Biochemist: The target is a TIR domain-containing protein from Burkholderiales, and the binder is a 63-residue minibinder.
Target sequence: MTRAFYSFHFDNDVARAGQVRNMGVVDGDQVVDDNSWEKVKRAGDHAIQTWIDDQMARCDVVIVLVGSQTASRKWINYEICRAWDTYKPVFGIRIHGLKNFQGLTSQMGENPFDKLTVGNAPMSNYVPLRMPNGLDSKGIYADIERNIQNWIRSAPARSRG
Starting binder sequence: NLFDDLDLSPEDEREFRQAIKIGKENGMSAKTIYNIFIFAYGPPGELSEKQKKRIYEIAKELL

In silico complex, binder last:
């Protein structure tokens, strides 16, 4: 089973991220437990970096879930650069078309890969940001669910040359 | 009724109702709705085991 590190803007997009994270889950008694993040937030930036490094090391892929303000999130650049620099596959999915718990979609945000470089070129030349196809949030959800495994299999990693 | 003994704030209950609505719209299982709501609910560990059980039971009933 592929384990993913999800990078997203918590306050804006946690409901959208939850939808993507749990695609394909069937009825059962498994409970998701992300208890450690809140303790790490209180311990400062070094503890946050260590936590990110540890969690990302346990994952096979990094998925950046891009909403309206994800590209301006404090830790987004650290997470993307860490994935790339440790040869972890990484890609993005635009999620602004999914509803939050207020029933609202949001606006398309900036591409976080545009602001980072690989050599002399924008990282966005190498790392795709997927735009789901759909007329409404239901169509967008279905398109993500249909494609996410193919997108994971296609996710690029830095070359080990 | 079903929500009366859940012991959530009115805002959190409204958000749970919206999570169920999203689940219905997208054909989600009750476990998926449960996981999405628990993941999004504030600090982990603030919900009691009784509340978590009720959340799952309500999701199962309303789907």
């Amino acid at each position: 089973m592929t384990r993913a590190f999800y990078s997203f803007h918590f306050d804006n997009d946690v409901a959208r991220a939850g939808q993507v994270r749990n695609m394909g889950v069937v009825d059962g008694d498994q409970v998701v437990d992300d208890n450690s993040w809140e303790k790490v937030k209180r311990a400062g930036d070094h503890a946050i970096q260590t936590w990110i490094d540890d969690q990302m090391a346990r994952c096979d892929v990094v998925i950046v879930l891009v909403g309206s303000q994800t590209a301006s999130r404090k830790w987004i650049n650290y997470e993307i650069c860490r994935a790339w620099d440790t040869y972890k596959p990484v890609f993005g999915i635009r999620i602004h078309g999914l509803k939050n718990f207020q029933g609202l979609t949001s606006q398309m945000g900036e591409n976080p890969f545009d602001k980072l470089t690989v050599g002399n070129a924008p990282m966005s030349n190498y790392v795709p940001l997927r735009m789901p196809n759909g007329l409404d949030s239901k169509g967008i959800y279905a398109d993500i669910e249909r494609n996410i495994q193919n997108w994971i299999r296609s996710a690029p990693a830095r070359s080990r040359g | 009724n079903l929500f009366d003994d859940l012991d959530l704030s009115p805002e959190d209950e409204r958000e749970f109702r919206q999570a169920i609505k999203i689940g219905k719209e997208n054909g989600m299982s009750a476990k998926t709705i449960y996981n999405i709501f628990i993941f999004a609910y504030g600090p982990p560990g603030e919900l009691s085991e009784k509340q978590k059980k009720r959340i799952y039971e309500i999701a199962k009933e309303l789907l």
Every structure here is a model, and every statement about binding rests on a computed score for the modelled interface, not on a measurement. The first design combines Ile36Met, in the binder's second helix, with Tyr41Phe, in the loop just after it. How does it compare with the start?

Structural biologist: It is computed to be favorable, a plain improvement, so both changes enter the template. Ile36 sits against the target's Gly18, Gln19, Asn22 and Phe101. Met36 keeps all of these but Asn22, and the binder's Met28 now reaches Gln19 as well. A long, flexible, nonpolar side chain probably suits this mixed surface. Residue 41 has no steady target contact before or after, so its share is unclear.

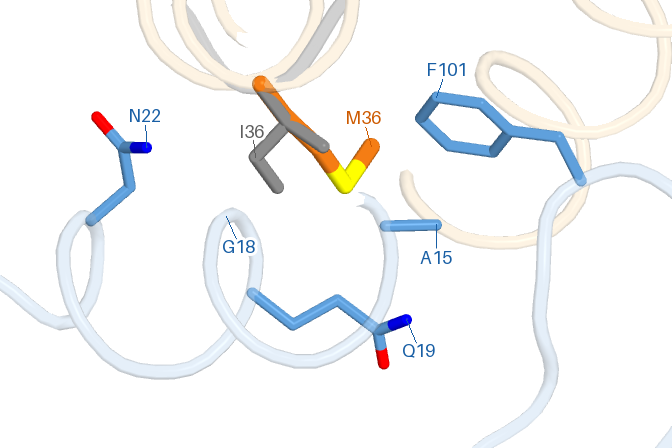
Ile36Met near the target's Gly18, Gln19, Asn22 and Phe101, with the old side chain in gray, the new one in orange and the target's residues in blue. Here and below, any dashes link polar atoms that lie close in one sampled model; the text follows the consensus of the predictions, so the two can differ.

Biochemist: Next come four changes: Arg14Lys, Glu15Leu and Glu25Lys in the first helix, and Phe39Asn in the second.

Structural biologist: This design is expected to be a much weaker binder, and the template stays as it was. The model no longer places the binder reliably, so only the old contacts can be read. Phe39 fills a site lined by the target's Phe8, Val14, Ala17, Gly18, Arg21 and Asp34, where a small polar Asn would likely leave much of that contact unmade. Glu15 rests on Phe101, Arg14 only grazes it, and Glu25 lies near Lys99, where a Lys would set like charges together. The four changes can't be separated.

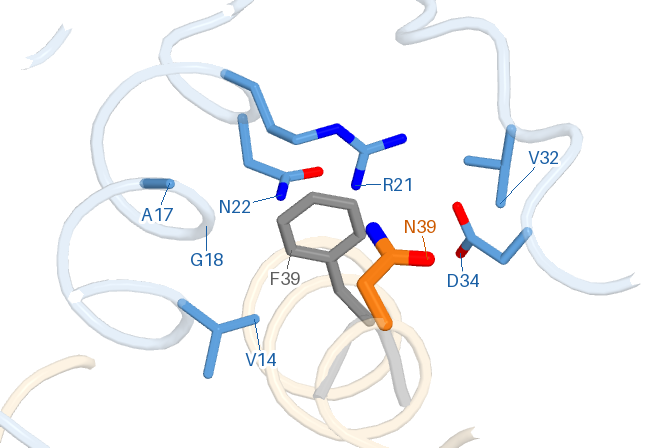
Phe39Asn laid onto the earlier design's pose, near the target's Val14, Ala17, Gly18, Arg21 and Asp34.

Biochemist: What about Glu15Lys in the first helix with Ala40Gly in the second?

Structural biologist: That pair is computed to be strongly unfavorable, again without a dependable placement, and neither change is kept. In the template, Glu15 lies against the target's Phe101, while Ala40 touches Val14 and Phe101. Gly40 has no side chain to make that small nonpolar contact, which may contribute. Glu15Lys reverses a charge at the same time, so the blame can't be assigned.

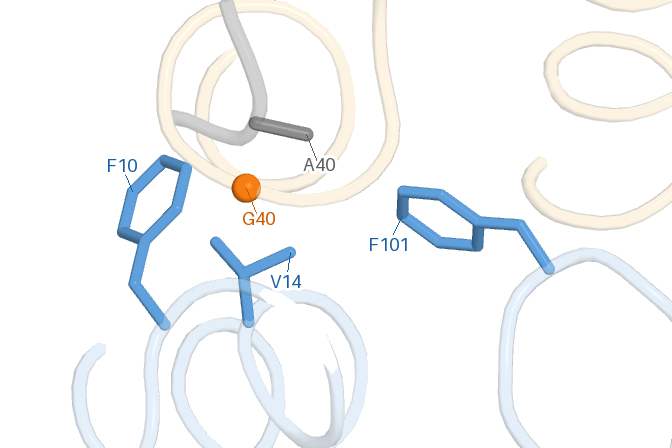
Ala40Gly laid onto the earlier design's pose, near the target's Phe10, Val14 and Phe101.

Biochemist: The next design changes the ends of the second helix: Ser29Thr in the loop before it, Lys31Arg and Thr32Ala within it, and Pro43Asn in the loop after it.

Structural biologist: The set is expected to be a stronger binder by a plain margin, and all four changes join the template. Ser29 and Lys31 have no steady contact beforehand. Thr29 gains a side-chain hydrogen bond to the backbone of the target's Val25 and touches Val26, and Arg31 lies on Val25. Ala32 gives up Thr32's contact with Asn22 for one with Val25. Asn43 loses Pro43's contact with Glu38, evidently a tolerable loss in this combination. The new contacts around Val25 are the likeliest reason for the gain, though no single change can claim it.

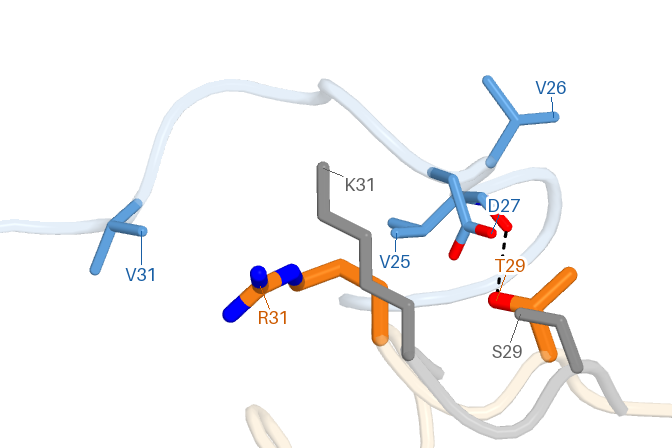
Lys31Arg and Ser29Thr near the target's Val25, Val26, Asp27 and Val31.

Biochemist: On that template, Asp12Arg in the first helix goes with Phe39Met in the second.

Structural biologist: It is computed to be favorable, again plainly, and both changes are carried forward. Phe39 is touching the target's Phe8, Val14 and Arg21 at this stage. Met39 holds those three and adds Ala17 and Gly18, perhaps because its flexible chain follows the surface more closely than a rigid ring. Residue 12 has no steady target contact either way, so the contacts don't show what Arg12 contributes.

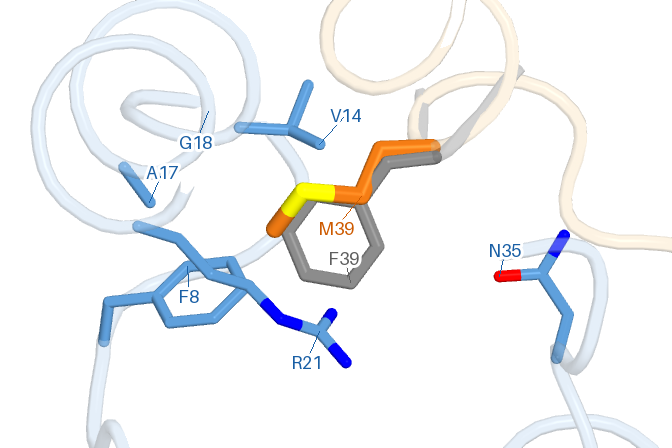
Phe39Met near the target's Phe8, Val14, Ala17, Gly18 and Arg21.

Biochemist: Now four changes along the second helix: Ala32Trp, Asn35Ser, Phe37Tyr and Met39Lys.

Structural biologist: This design is expected to be a far weaker binder, with no reliable placement, so the template is unchanged. Every one of these positions touches the target. Ala32 meets Val25, Asn35 hydrogen-bonds to Asn22 and to the backbone of Val32, Phe37 rests on Phe101, and Met39 covers the patch from Phe8 to Arg21. Lys39 would bring a positive charge close to the target's Arg21, a plausible problem, but bulky Trp32 and the other two changes are equally open to suspicion.

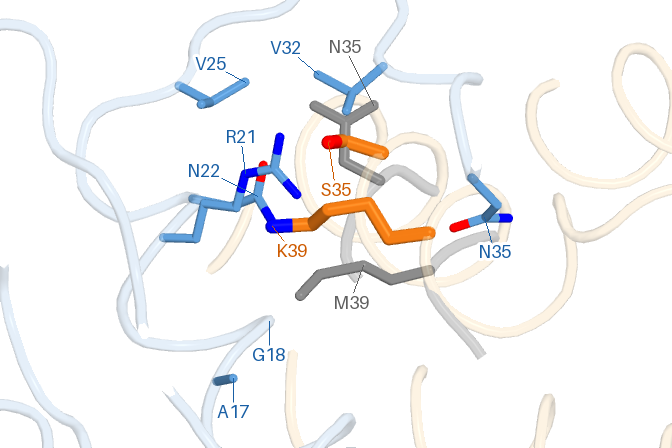
Met39Lys and Asn35Ser laid onto the earlier design's pose, near the target's Ala17, Gly18, Arg21, Asn22 and Val32.

Biochemist: Consider Phe3Tyr, in the loop at the start of the chain, with Glu15Gln in the first helix.

Structural biologist: The prediction hardly moves, and the template stays. Residue 3 has no steady target contact in either form. Glu15 touches the target's Phe101 and hydrogen-bonds to Gln102; Gln15 keeps the first contact and loses the second. Asn35 also loses its packing on Val32, and Phe37 its contact with Phe101. The negative charge at 15 seems dispensable, at least in this pairing.

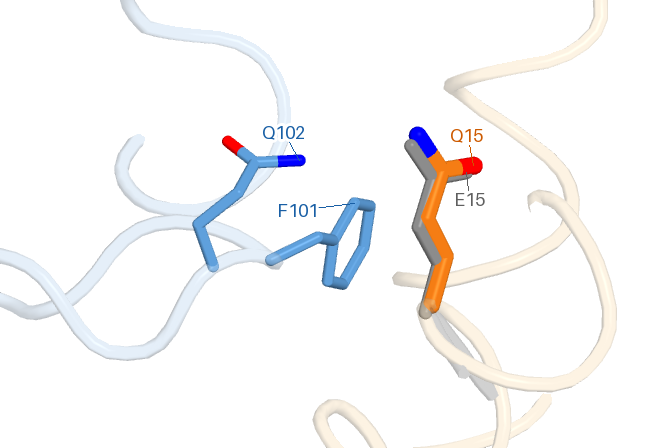
Glu15Gln near the target's Phe101 and Gln102.

Biochemist: The next four are Ile22Arg and Asn26Phe in the first helix, Met36Leu in the second, and Phe41Tyr in the loop beyond it.

Structural biologist: They are computed to be strongly unfavorable together, the binder's placement is lost, and nothing is adopted. Ile22 lies on the target's Gln19 and Lys99, so Arg22 would put one positive charge near another, a likely source of trouble. Asn26 hydrogen-bonds to Gln19 and touches Tyr141, and Phe26 can't make that side-chain hydrogen bond. Met36 lies on Gly18, Gln19 and Phe101, while Phe41 only brushes Asn35. Which change matters most is unknown.

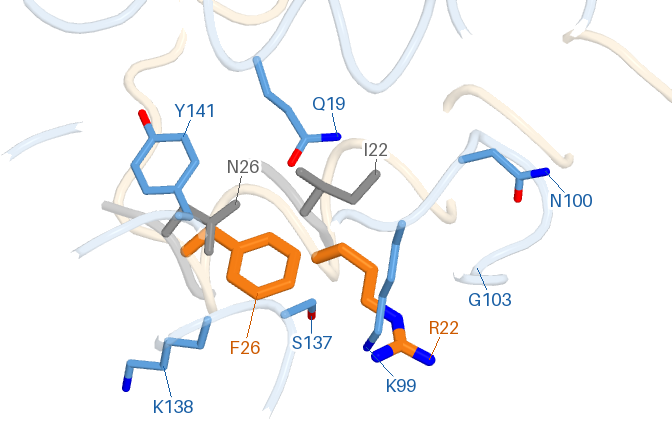
Asn26Phe and Ile22Arg laid onto the earlier design's pose, near the target's Gln19, Lys99 and Tyr141.

Biochemist: Then Gln18Asn in the first helix, Ala30Leu and Phe37Trp in the second, and Phe41Val in the loop.

Structural biologist: This one is expected to be a weaker binder, clearly though not drastically, and the template stands. Gln18 spans the target's Phe101, Gln102 and Gly103. The shorter Asn18 touches only Phe101, while gaining a hydrogen bond to its backbone. Leu30 makes a backbone hydrogen bond to Asp27, Trp37 still covers Phe101, and Val41 does no more than Phe41 did. Arg31 even gains contacts with Asp29 and Val31. Against that, Glu15 loses its hydrogen bond to Gln102, and Asn35 its packing on Asn22. The contacts are mixed and don't settle the reason.

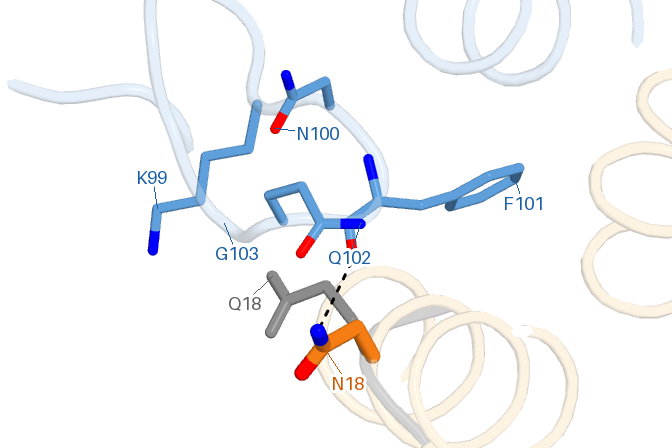
Gln18Asn near the target's Phe101, Gln102 and Gly103.

Biochemist: Does Ala32Val in the second helix, paired with Phe41Trp in the loop, fare any differently?

Structural biologist: It is computed to be unfavorable, by a plain margin, and neither change is kept. Val32 keeps Ala32's contact with the target's Val25 and adds Asn22, and Trp41 newly reaches Phe101. Yet Asn26 loses its hydrogen bond to Gln19, and Met36 loses Phe101. Perhaps the larger side chains disturb neighboring contacts that count for more than the ones they add.

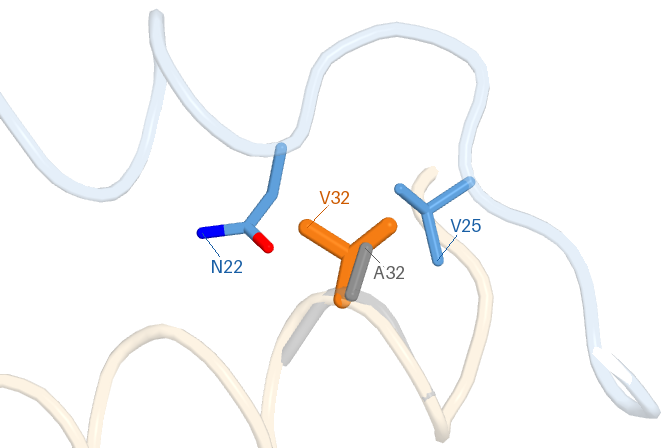
Ala32Val near the target's Asn22 and Val25.

Biochemist: Ser9Pro, in the loop before the first helix, comes with Lys24Ile inside that helix.

Structural biologist: There is no real difference, so the template remains. Neither position steadily touches the target before or after, which fits the flat result. The one new contact is between the binder's Glu25 and the target's Lys138.

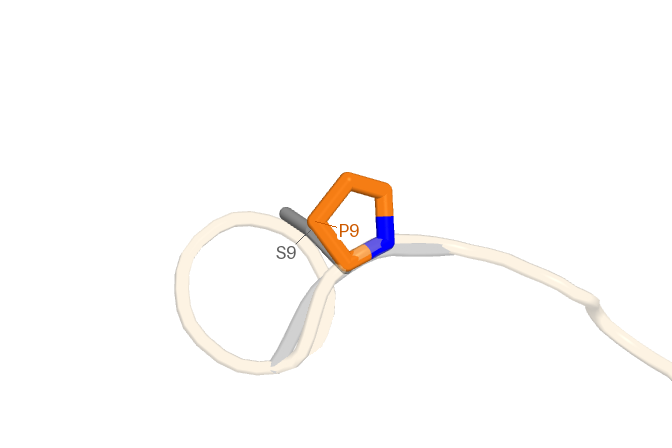
Ser9Pro, with no target residue close enough to be drawn.

Biochemist: Four more: Glu15Gln and Gln18Val in the first helix, Ile38Met in the second, and Tyr56Phe in the third.

Structural biologist: The outcome is level with the template, which is retained. Gln15 again keeps the target's Phe101 and gives up the hydrogen bond to Gln102. Val18 also stays on Phe101 but loses Gln102 and Gly103. Met38 settles on Asp33, where Ile38 makes only marginal contact, and residue 56 stays at the fringe near Asp27. Phe37 loses Phe101. Contact with Phe101 from positions 15 and 18 may be enough here, with the polar extras adding little.

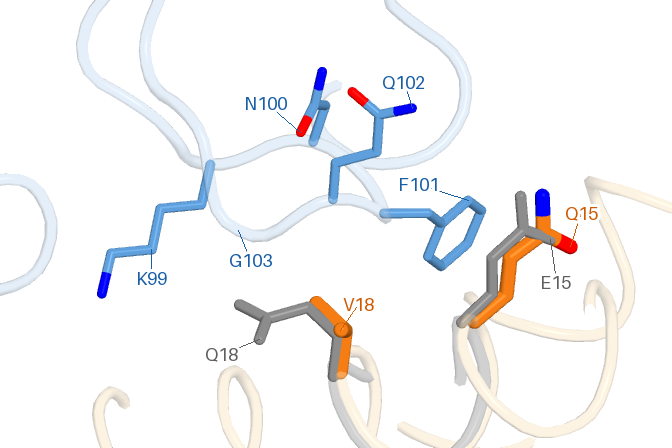
Gln18Val and Glu15Gln near the target's Phe101, Gln102 and Gly103.

Biochemist: And Asp7Lys, in the first loop, with Ile33Val in the second helix?

Structural biologist: The score is essentially unchanged, and the template stays in place. Neither residue has a steady target contact in either form, so even the charge reversal at 7 leaves the modelled interface alone.

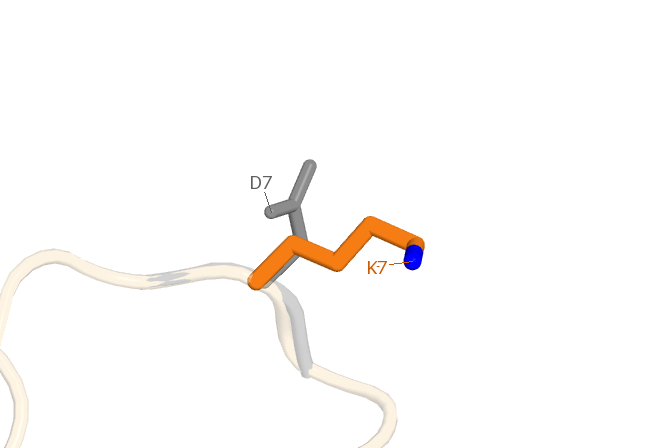
Asp7Lys, with no target residue close enough to be drawn.

Biochemist: Glu15Gln returns, this time with Ile38Val in the second helix.

Structural biologist: Once more the two designs are about equal, and the template holds. Gln15 behaves as before, keeping the target's Phe101 without the hydrogen bond to Gln102. Val38 drops Ile38's marginal contact with Val32 and Asp33. Asn35, Phe37 and Met39 each lose one contact too, to Val32, Phe101 and Gly18 respectively, without a visible penalty.

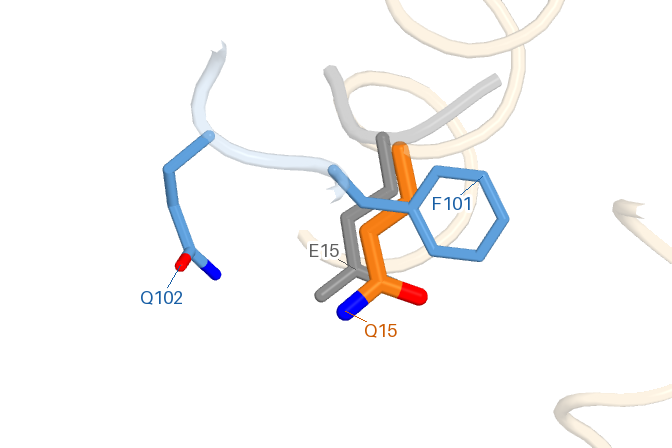
Glu15Gln near the target's Phe101 and Gln102.

Biochemist: Asn26Pro, near the end of the first helix, is joined by Ile38Thr in the second.

Structural biologist: The pair is expected to be a far weaker binder, and the template is kept. The binder is still placed, but in a shifted pose. Pro26 touches the target's Tyr141 but loses Asn26's hydrogen bond to Gln19, and Thr38 makes no steady contact. Elsewhere, Glu15 loses its hydrogen bond to Gln102 and Thr29 its bond to the backbone of Val25. Met36 and Phe41 pick up Ala15 and Phe101, which doesn't compensate. Pro is a poor fit within a helix, so Pro26 is the likelier culprit, though the pair isn't separated.

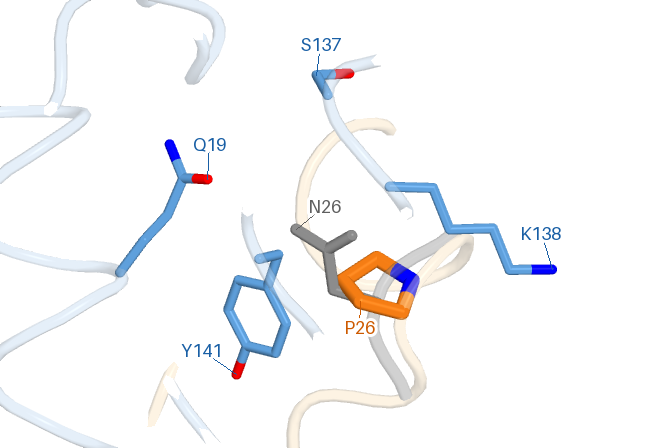
Asn26Pro near the target's Gln19, Ser137, Lys138 and Tyr141.

Biochemist: Gln18Val also reappears, alongside Asn35Asp in the second helix.

Structural biologist: Its predicted standing matches the template's, so neither change is adopted. Val18 stays on the target's Phe101 without Gln102 or Gly103. Asp35 still touches Val32 but loses the hydrogen bonds to Asn22 and to the backbone of Val32. Those bonds look less essential than they appear, unless Val18 offsets their loss.

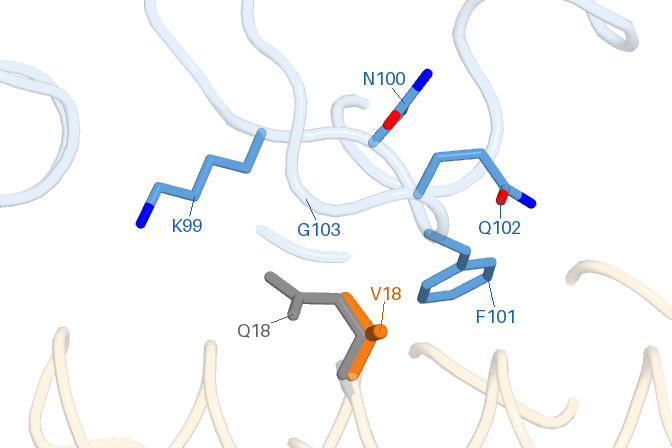
Gln18Val near the target's Phe101, Gln102 and Gly103.

Biochemist: So which design finishes as the best?

Structural biologist: The one that brought in Asp12Arg/Phe39Met. It also carries Ile36Met/Tyr41Phe and Ser29Thr/Lys31Arg/Thr32Ala/Pro43Asn, and it is computed to be far more favorable than the start.
Final binder sequence: NLFDDLDLSPEREREFRQAIKIGKENGMTARAIYNMFIMAFGNPGELSEKQKKRIYEIAKELL

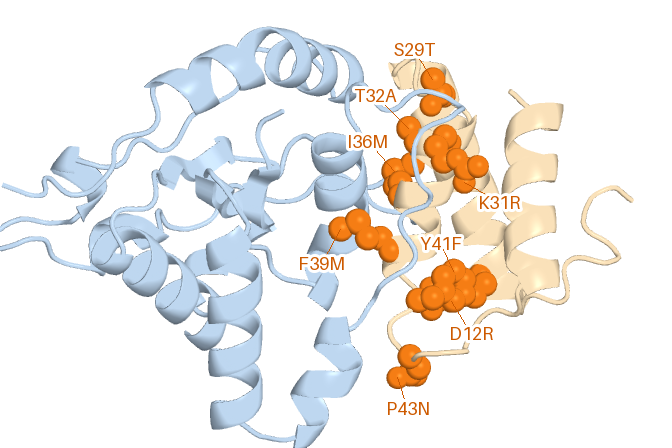
The whole final complex, with the target in pale blue, the binder in pale orange and the side chains that differ from the start as orange spheres.

Biochemist: What, then, does this target want from a binder?

Structural biologist: The predictions favor a second helix that lays flexible, nonpolar side chains over the target's first-helix surface. Met36 covers Gly18, Gln19 and Phe101, and Met39 covers Phe8 through Arg21. Polar Asn or charged Lys at 39 appears only in designs that fail badly, always with other changes. Position 40 seems to want at least the small nonpolar bulk of Ala.

Around Val25, the favored set is Thr29, Arg31 and a small Ala32; the designs with Val or Trp at 32 both do worse, though never as lone changes.

On the first helix, Phe101 is the anchor. Position 15 accepts Glu or Gln, and position 18 accepts Gln or Val, while Leu or Lys at 15 and Asn at 18 occur only in weaker combinations. Near Lys99, the predictions favor keeping Ile22 nonpolar and Glu25 negative, and avoiding added positive charge. Asn26 is best left alone, since both designs that replace it fall far behind. Asn35 is less strict, as Asp35 is tolerated beside Val18.

Positions without steady contact, such as 3, 7, 9, 24 and 33, tolerate the changes tried and offer little to gain. The caution throughout is that most changes arrive in groups, so these are preferences to test one at a time.